An arginine, flanked by a glycine and a proline, sits in a loop of the carboxypeptidase regulatory-like domain-containing protein from Singulisphaera. That protein is the target, and a 68-residue minibinder is modelled against this loop and the neighbouring strands.

Target sequence: MKALVSWYDHRGFVLVSALVLVTISGCGGRDKDELPAVAAAGKVTYKGSPVSKGTMYFLPDKGRPSTGIIKDGSFTLTTYTDGDGAVAGKHQVGVLVTEEVPTKGGDFVPKYLIPEKYSQPENSGIAIDIPPAGNTNIQIDIK

Starting binder: DREEFRRRFRDLKLPDGSIATRINVRPFKVGENPVALISFYRGKIRLTILAWYNKGKDKYYFFPLDQQ

Co-folded model of the target and the binder:
Amino acid sequence: MKALVSWYDHRGFVLVSALVLVTISGCGGRDKDELPAVAAAGKVTYKGSPVSKGTMYFLPDKGRPSTGIIKDGSFTLTTYTDGDGAVAGKHQVGVLVTEEVPTKGGDFVPKYLIPEKYSQPENSGIAIDIPPAGNTNIQIDIK
Amino acid sequence: DREEFRRRFRDLKLPDGSIATRINVRPFKVGENPVALISFYRGKIRLTILAWYNKGKDKYYFFPLDQQ
Repeated sequence: MKALVSWYDHRGFVLVSALVLVTISGCGGRDKDELPAVAAAGKVTYKGSPVSKGTMYFLPDKGRPSTGIIKDGSFTLTTYTDGDGAVAGKHQVGVLVTEEVPTKGGDFVPKYLIPEKYSQPENSGIAIDIPPAGNTNIQIDIK
Repeated sequence: DREEFRRRFRDLKLPDGSIATRINVRPFKVGENPVALISFYRGKIRLTILAWYNKGKDKYYFFPLDQQ
């Protein structure tokens, strides 16, 4: 049973319990048993238009996943340290793009701006192979 | 697996301090990597987390996917 839940779970007590202003989740490349991150960034479009906001997540065949915030159609991946990229190799990609839209009562509901299947890496049909040298020109066009 | 995540995260607090009323868990595997997408709902509020199991450390790592 895997009962451990933590935002910083590979460094336990130090990273999670010390939620100080400058606390940073483990730095990239410090843990000797972790695969190195290589530069990984790019652009994402939907039906030819840049995706204005959302989150990319790249799930490799081996090693730690990476994530990146989409801003104006661009993203930079983070694995260990902000902007350090992704582990090399093949990744299944998920894209979560929603917008909070107001209701008549002032509440908000999420609206999927890109079909929900693309938020599911196992169903998205989006696969990217990141070379060992990195790739800062990743192009993802969602039809 | 799915039922374990539902029990473990039943009392998880959403960003606004509330507790989710519904949890959806989608486990799958990418190559050697066991992963899951876990969505927490309360009314119209959603939080989605990517879970990754590191076999070497026998430990789950969690990545929030919603940016607030």

All structures and outcomes here are computed, not measured. Each variant is compared with the parent, the best design so far. Residues belong to the binder unless marked as the target's.

Do E4→A, R26→S and Y61→E help or harm predicted binding? E4, in the helix, has no steady contact. R26, on strand 1, rests against target Q120, and Y61, on strand 4, grazes target D9, H10 and R64.

Prediction: Neither, really, and the parent stays. The pose shifts, E61 forms a salt bridge with target R64, and neither A4 nor S26 holds a contact. The new charge pair may offset the loss at position 26.

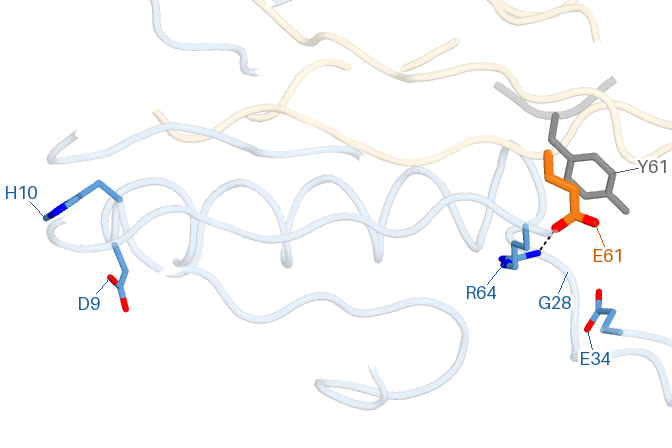
Y61→E near target D9, H10 and R64, with the old side chain gray, the new one orange and target residues blue. In every panel, a dashed line is a polar contact in that particular model; the text follows the consensus of the predictions, so the two can differ.

True or false: Y60→E with Y61→Q would favor modelled binding. Both sit on strand 4, where Y60 has no steady contact and Y61 brushes target D9, H10 and R64.

Prediction: False; they would strongly disfavor it. No reliable pose emerges. Since the previous variant tolerates losing Y61, Y60 may support the binder's own fold, though it is not tested alone.

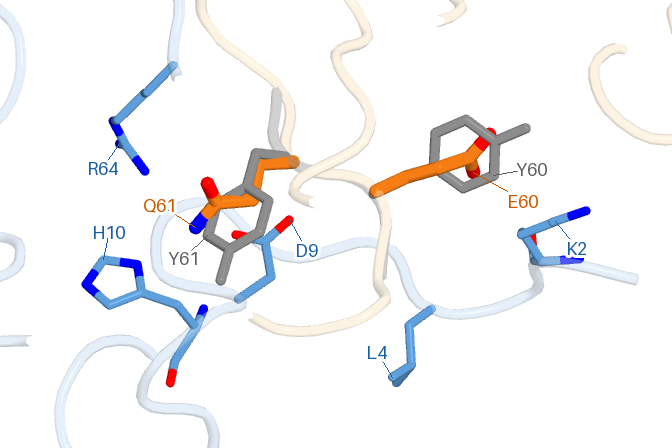
Y60→E and Y61→Q laid onto the parent's pose, near target D9, H10 and R64.

Should a variant with F9→V and W52→G bind better or worse? F9, in the helix, makes no lasting contact, while W52, on strand 3, lies across target G63, R64 and P65.

Prediction: Far worse, with no dependable placement on the target. Glycine removes a broad aromatic surface and tends to destabilize strands, while valine may underfill the binder's core. Either could be responsible.

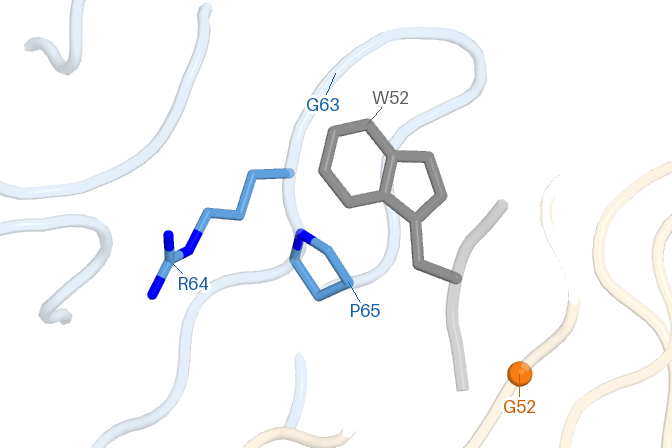
W52→G beside target G63, R64 and P65.

What do Y61→E and P64→I do to computed affinity? On strand 4, Y61 skims target D9, H10 and R64, and P64 leans on target W7.

Prediction: They raise it, and this variant becomes the parent. In a shifted pose, E61 again pairs with target R64, while I64 has no steady contact. The charge pair probably helps, and isoleucine suits a strand better than proline, but neither substitution is isolated.

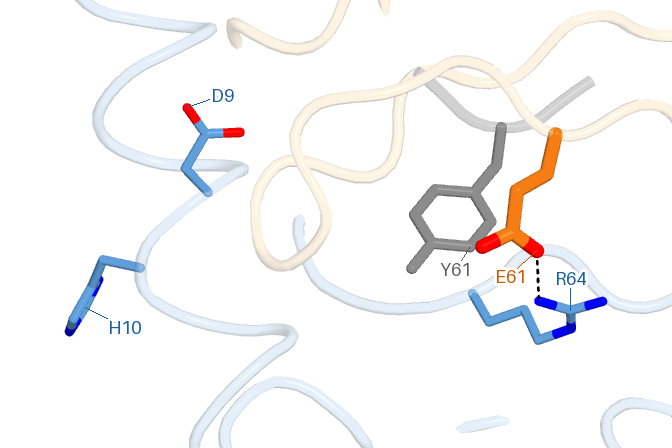
Y61→E with target D9, H10 and R64.

Are G43→W, I45→K and L65→H expected to help or harm? G43 is a loop residue without steady contact, and I45, on strand 3, meets target P110. L65, on strand 4, rests on target Y57 and hydrogen-bonds through its backbone to target T55.

Prediction: They harm binding greatly, so the parent stays. The pose shifts, W43 finds no partner, and K45 lies against target E100. H65 touches target T55, T67 and I69, hydrogen-bonding to that T67, but leaves target Y57. These polar side chains may be poor replacements for hydrophobic packing.

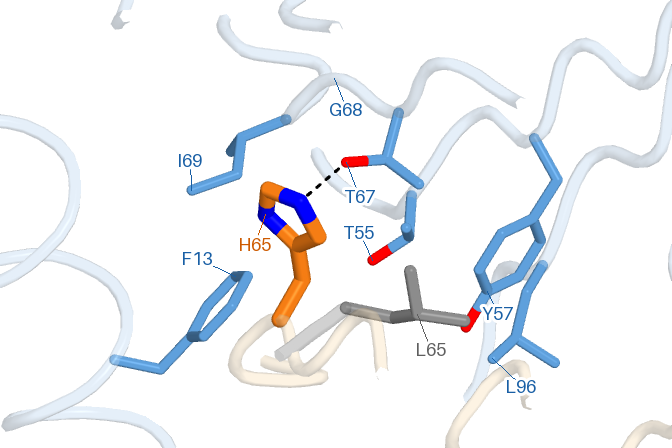
L65→H among target T55, Y57, T67 and I69.

True or false: the loop substitutions K44→R and G56→R would favor predicted binding. K44 lies against target E100, and the G56 backbone hydrogen-bonds to target D33.

Prediction: False; binding would be about the same, and neither is kept. With the pose shifted, R44 forms a salt bridge to target E100, and R56 to target D31 and D33. Exposed charge pairs may barely repay the cost of displacing water.

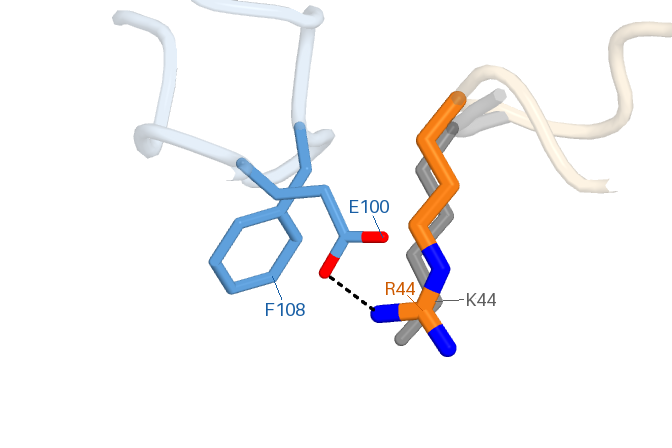
K44→R near target E100 and F108, with the old binder laid onto the new pose.

Would ordering G43→M with T48→F give a better or worse modelled binder? G43 has no steady partner, and T48, on strand 3, only just reaches target L96.

Prediction: Neither, so the parent stands. F48 covers target L96 and P110, while M43 stays unengaged. The pose shifts, adding hydrogen bonds to the backbone of target F108 but breaking the one between L65 and target T55. Gains and losses may cancel.

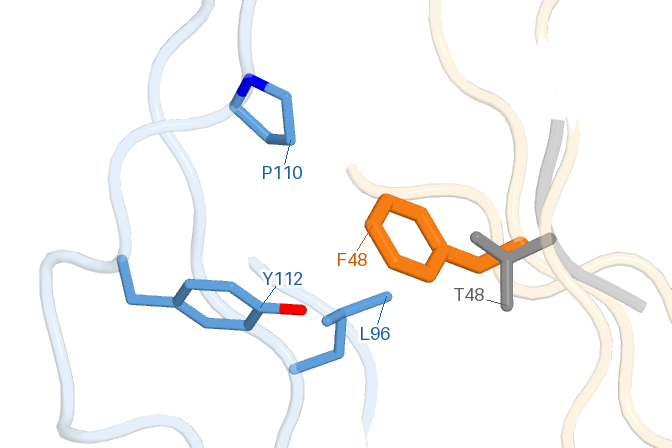
T48→F near target L96, P110 and Y112, with the old binder laid onto the new pose.

How do R26→H, V35→Y and L65→Y affect computed affinity? R26 now hydrogen-bonds to target Q120 and forms a salt bridge with target E122. V35, on strand 2, grazes target L59, and L65 holds target T55 and Y57.

Prediction: They lower it sharply, and are dropped. The binder adopts a different pose. H26 trades the salt bridge for a hydrogen bond, and Y35 reaches target L59, P60 and P65. Y65 touches target Y57 and T67 without the backbone bond to target T55. The rings may be too bulky for the parent's arrangement.

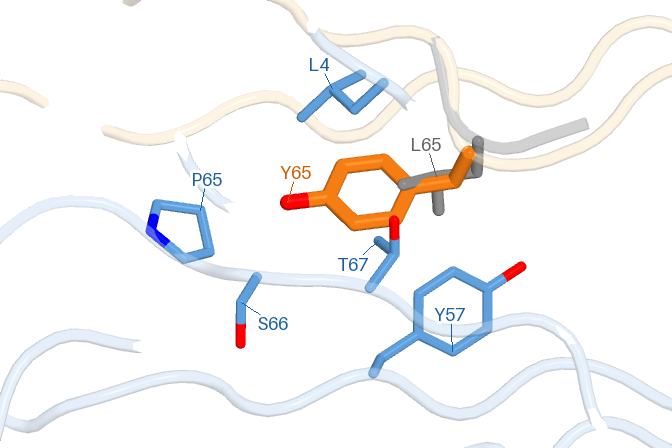
L65→Y near target Y57, P65 and T67, with the old binder laid onto the new pose.

Do G56→M and L65→M help or harm in the model? G56 bonds through its backbone to target D33, and L65 does so to target T55 while resting on target Y57.

Prediction: They do considerable harm, and the parent remains. M56 loses contact, whereas M65 keeps leucine's contacts and adds target T67. The pose shifts, and F28 and L50 both leave target L59. Losing that hydrophobic packing may outweigh the polar contacts gained elsewhere.

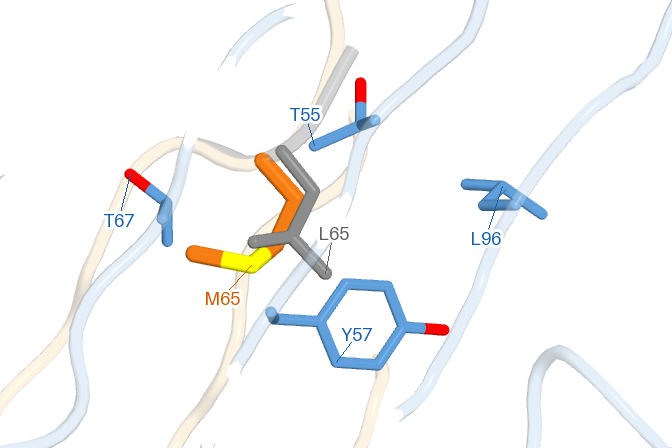
L65→M beside target T55, Y57 and T67.

True or false: R46→F, G56→R and F62→Y would favor computed binding. In this parent, R46 on strand 3 and F62 on strand 4 have no steady contacts, while G56 bonds to target D33.

Prediction: True, and this variant becomes the parent. F46 lies against target E100, R56 hydrogen-bonds to the backbone of target D33, and Y62 stays unengaged. The pose shifts: R26 bonds to target Y112, K29 bonds to target E122, and F28 moves from target L59 and E122 to Q120. G56→R brought no net gain in its earlier pairing, so F46 or the adjusted fit may matter more.

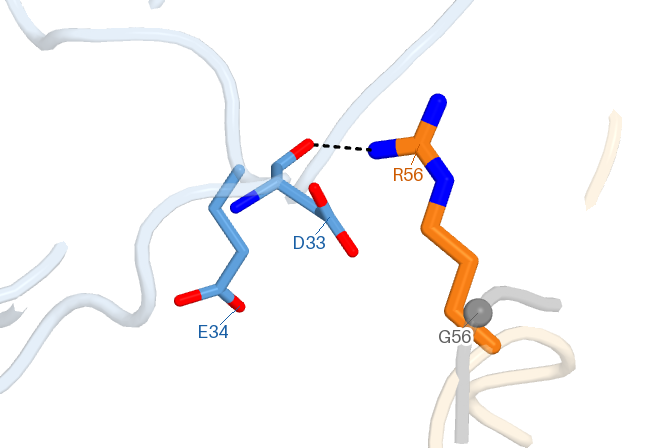
G56→R beside target D33 and E34.

Is a variant with R26→K, R56→L and K57→N expected to bind better or worse? R26 hydrogen-bonds to target Y112, and R56 to the backbone of target D33. K57, in the same loop as R56, brushes target D31 and E34.

Prediction: About the same, leaving the parent in place. K26 keeps the hydrogen bond and adds a salt bridge with target E116. L56 rests on target D33, N57 has no steady contact, and F28 regains target L59. Positive charge in this loop appears optional.

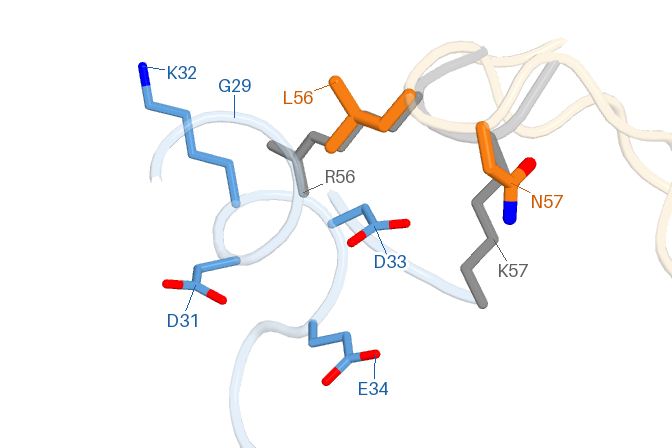
R56→L and K57→N near target D31, D33 and E34.

What happens to predicted affinity with F63→A and D66→A? Both are on strand 4, where F63 spreads over target P65, S66, T67 and T79, and D66 has no steady partner.

Prediction: It is essentially unchanged, and the parent stays. A63 only grazes target T67, and A66 makes no lasting contact. Y41 gains target P110 and L65 gains target T67, which may compensate. Alternatively, the ring may gain little from this largely polar patch.

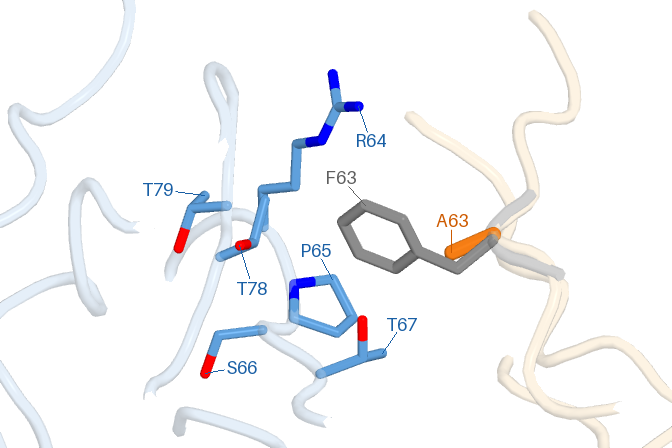
F63→A near target P65, S66, T67 and T79.

Should E32→D and F46→E help or harm modelled binding? E32, in a loop, shares a backbone hydrogen bond with target D61 and lies along target K62. F46 rests on target E100.

Prediction: They harm it severely, and are discarded. D32 scarcely reaches target D61, and E46 loses contact as I45 takes over target E100. The shorter aspartate may unsettle the backbone pairing, and glutamate at 46 may be repelled by target E100.

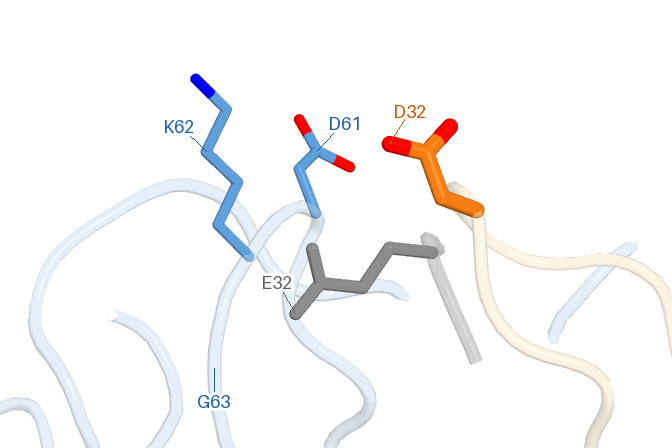
E32→D beside target D61, K62 and G63.

True or false: R22→Y and F28→L would favor predicted binding. R22, on strand 1, hydrogen-bonds to the backbone of target F108, and the loop residue F28 covers target Q120 and P121.

Prediction: False; they would disfavor it, so the parent holds. Y22 has no steady contact, and L28 retains only target P121. Elsewhere, L50 leaves target Y57, and the hydrogen bonds to target Y112 and T55 disappear. Arginine's reach and the broad ring may both help seat the binder.

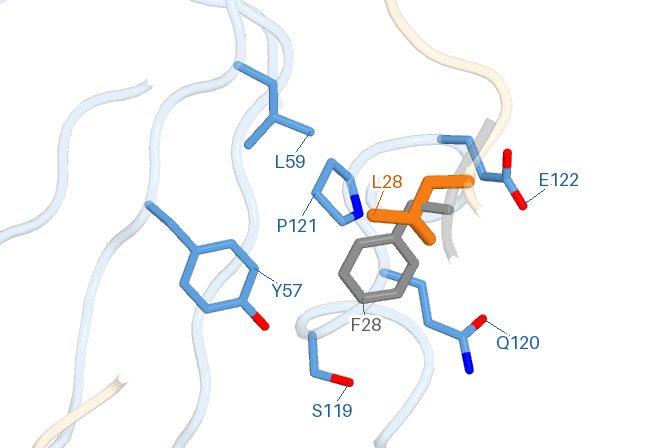
F28→L near target Q120, P121 and E122.

Would E32→Y, T48→E and K57→E make a better or worse binder in the model? E32 engages target D61 and K62, T48 grazes target L96, and K57 skims target D31 and E34.

Prediction: Worse, and none is kept. Y32 loses the loop contacts, E48 still only grazes target L96, and L37 moves from target Y57 to L96. E57 sits close to the like charge of target D31. Repulsion and the lost backbone bond are both plausible causes.

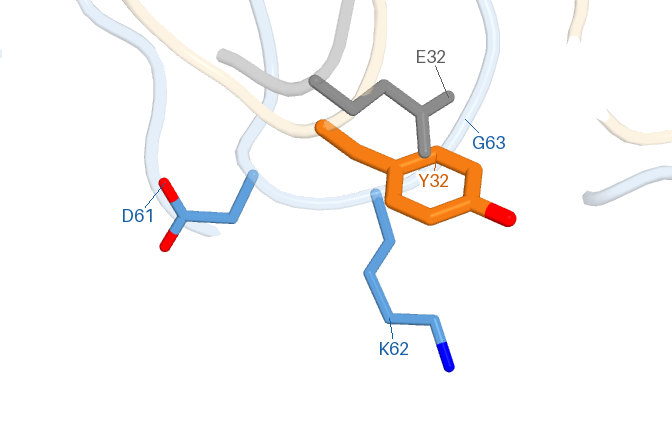
E32→Y beside target D61, K62 and G63.

What do R42→I and L50→I do to expected affinity? R42, on strand 2, has no steady contact. L50, on strand 3, nestles among target Y57, L59 and P65.

Prediction: They lower it greatly, and the parent stays. I42 remains unengaged, and I50 keeps only target L59. The pose shifts, breaking the bonds from R26 to target Y112 and K29 to target E122, though R26 finds other partners. Isoleucine branches closer to the backbone than leucine and may fit this patch poorly.

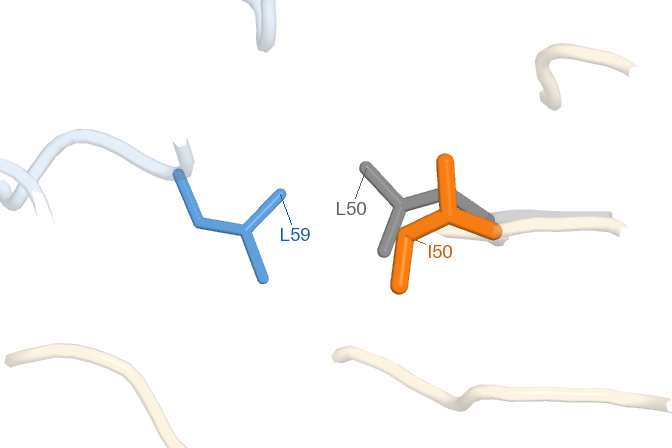
L50→I beside target L59, with the old binder laid onto the new pose.

Do R22→P and V30→A help or harm computed binding? R22 bonds to the backbone of target F108, and V30, in a loop, fits among target L59, Q92, P121 and E122.

Prediction: They harm it heavily, and are dropped. P22 makes no steady contact, A30 keeps only target L59, and the backbone bond to target T55 passes from L65 to D66. Proline may distort strand 1, while alanine probably leaves valine's niche underfilled.

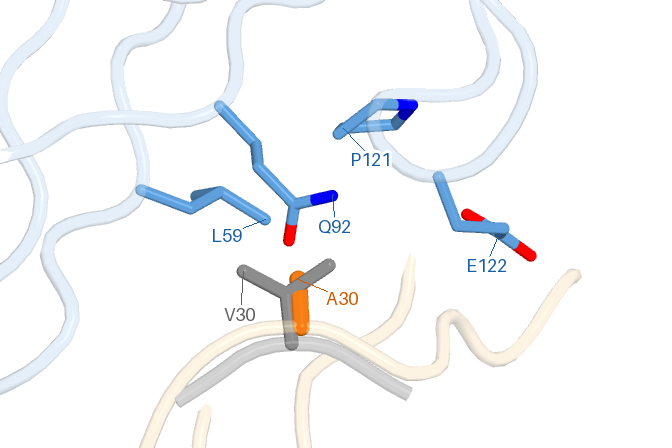
V30→A among target L59, Q92, P121 and E122.

The best design carries Y61→E, P64→I, R46→F, G56→R and F62→Y. It is predicted to bind far better than the start, with a confidently modelled interface.

Final binder: DREEFRRRFRDLKLPDGSIATRINVRPFKVGENPVALISFYRGKIFLTILAWYNKRKDKYEYFILDQQ

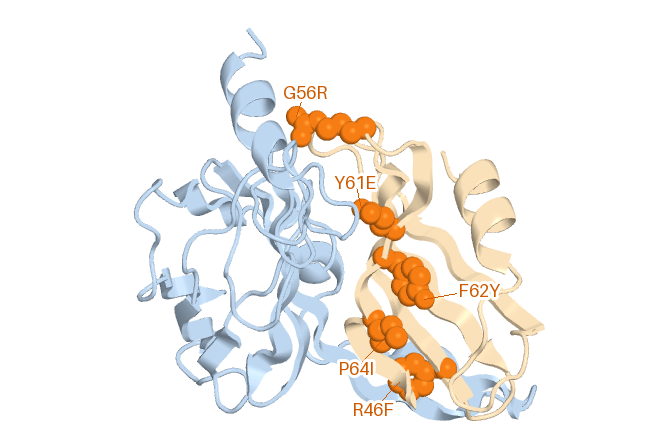
The whole final complex, with the target pale blue, the binder pale orange and the side chains that differ from the start as orange spheres.

The predictions favor closely fitted hydrophobic side chains around target Y57, L59 and P65: leucine at binder positions 50 and 65, valine at 30 and 35, and tryptophan at 52. They also favor phenylalanine at 28 against target P121 and at 46 against target E100. Among polar contacts, they favor glutamate at 61 facing target R64, glutamate at 32 along target D61 and K62, and arginine at 22 reaching the backbone of target F108. Positions 26, 56 and 63 appear more forgiving.

Because substitutions come in groups, each preference is an inference. The models argue against shrinking or reshaping the central hydrophobic residues, placing acids near target D31 or E100, and disturbing possible supports of the fold such as Y60. Extra salt bridges or aromatic contacts at the rim do not reliably improve predicted binding.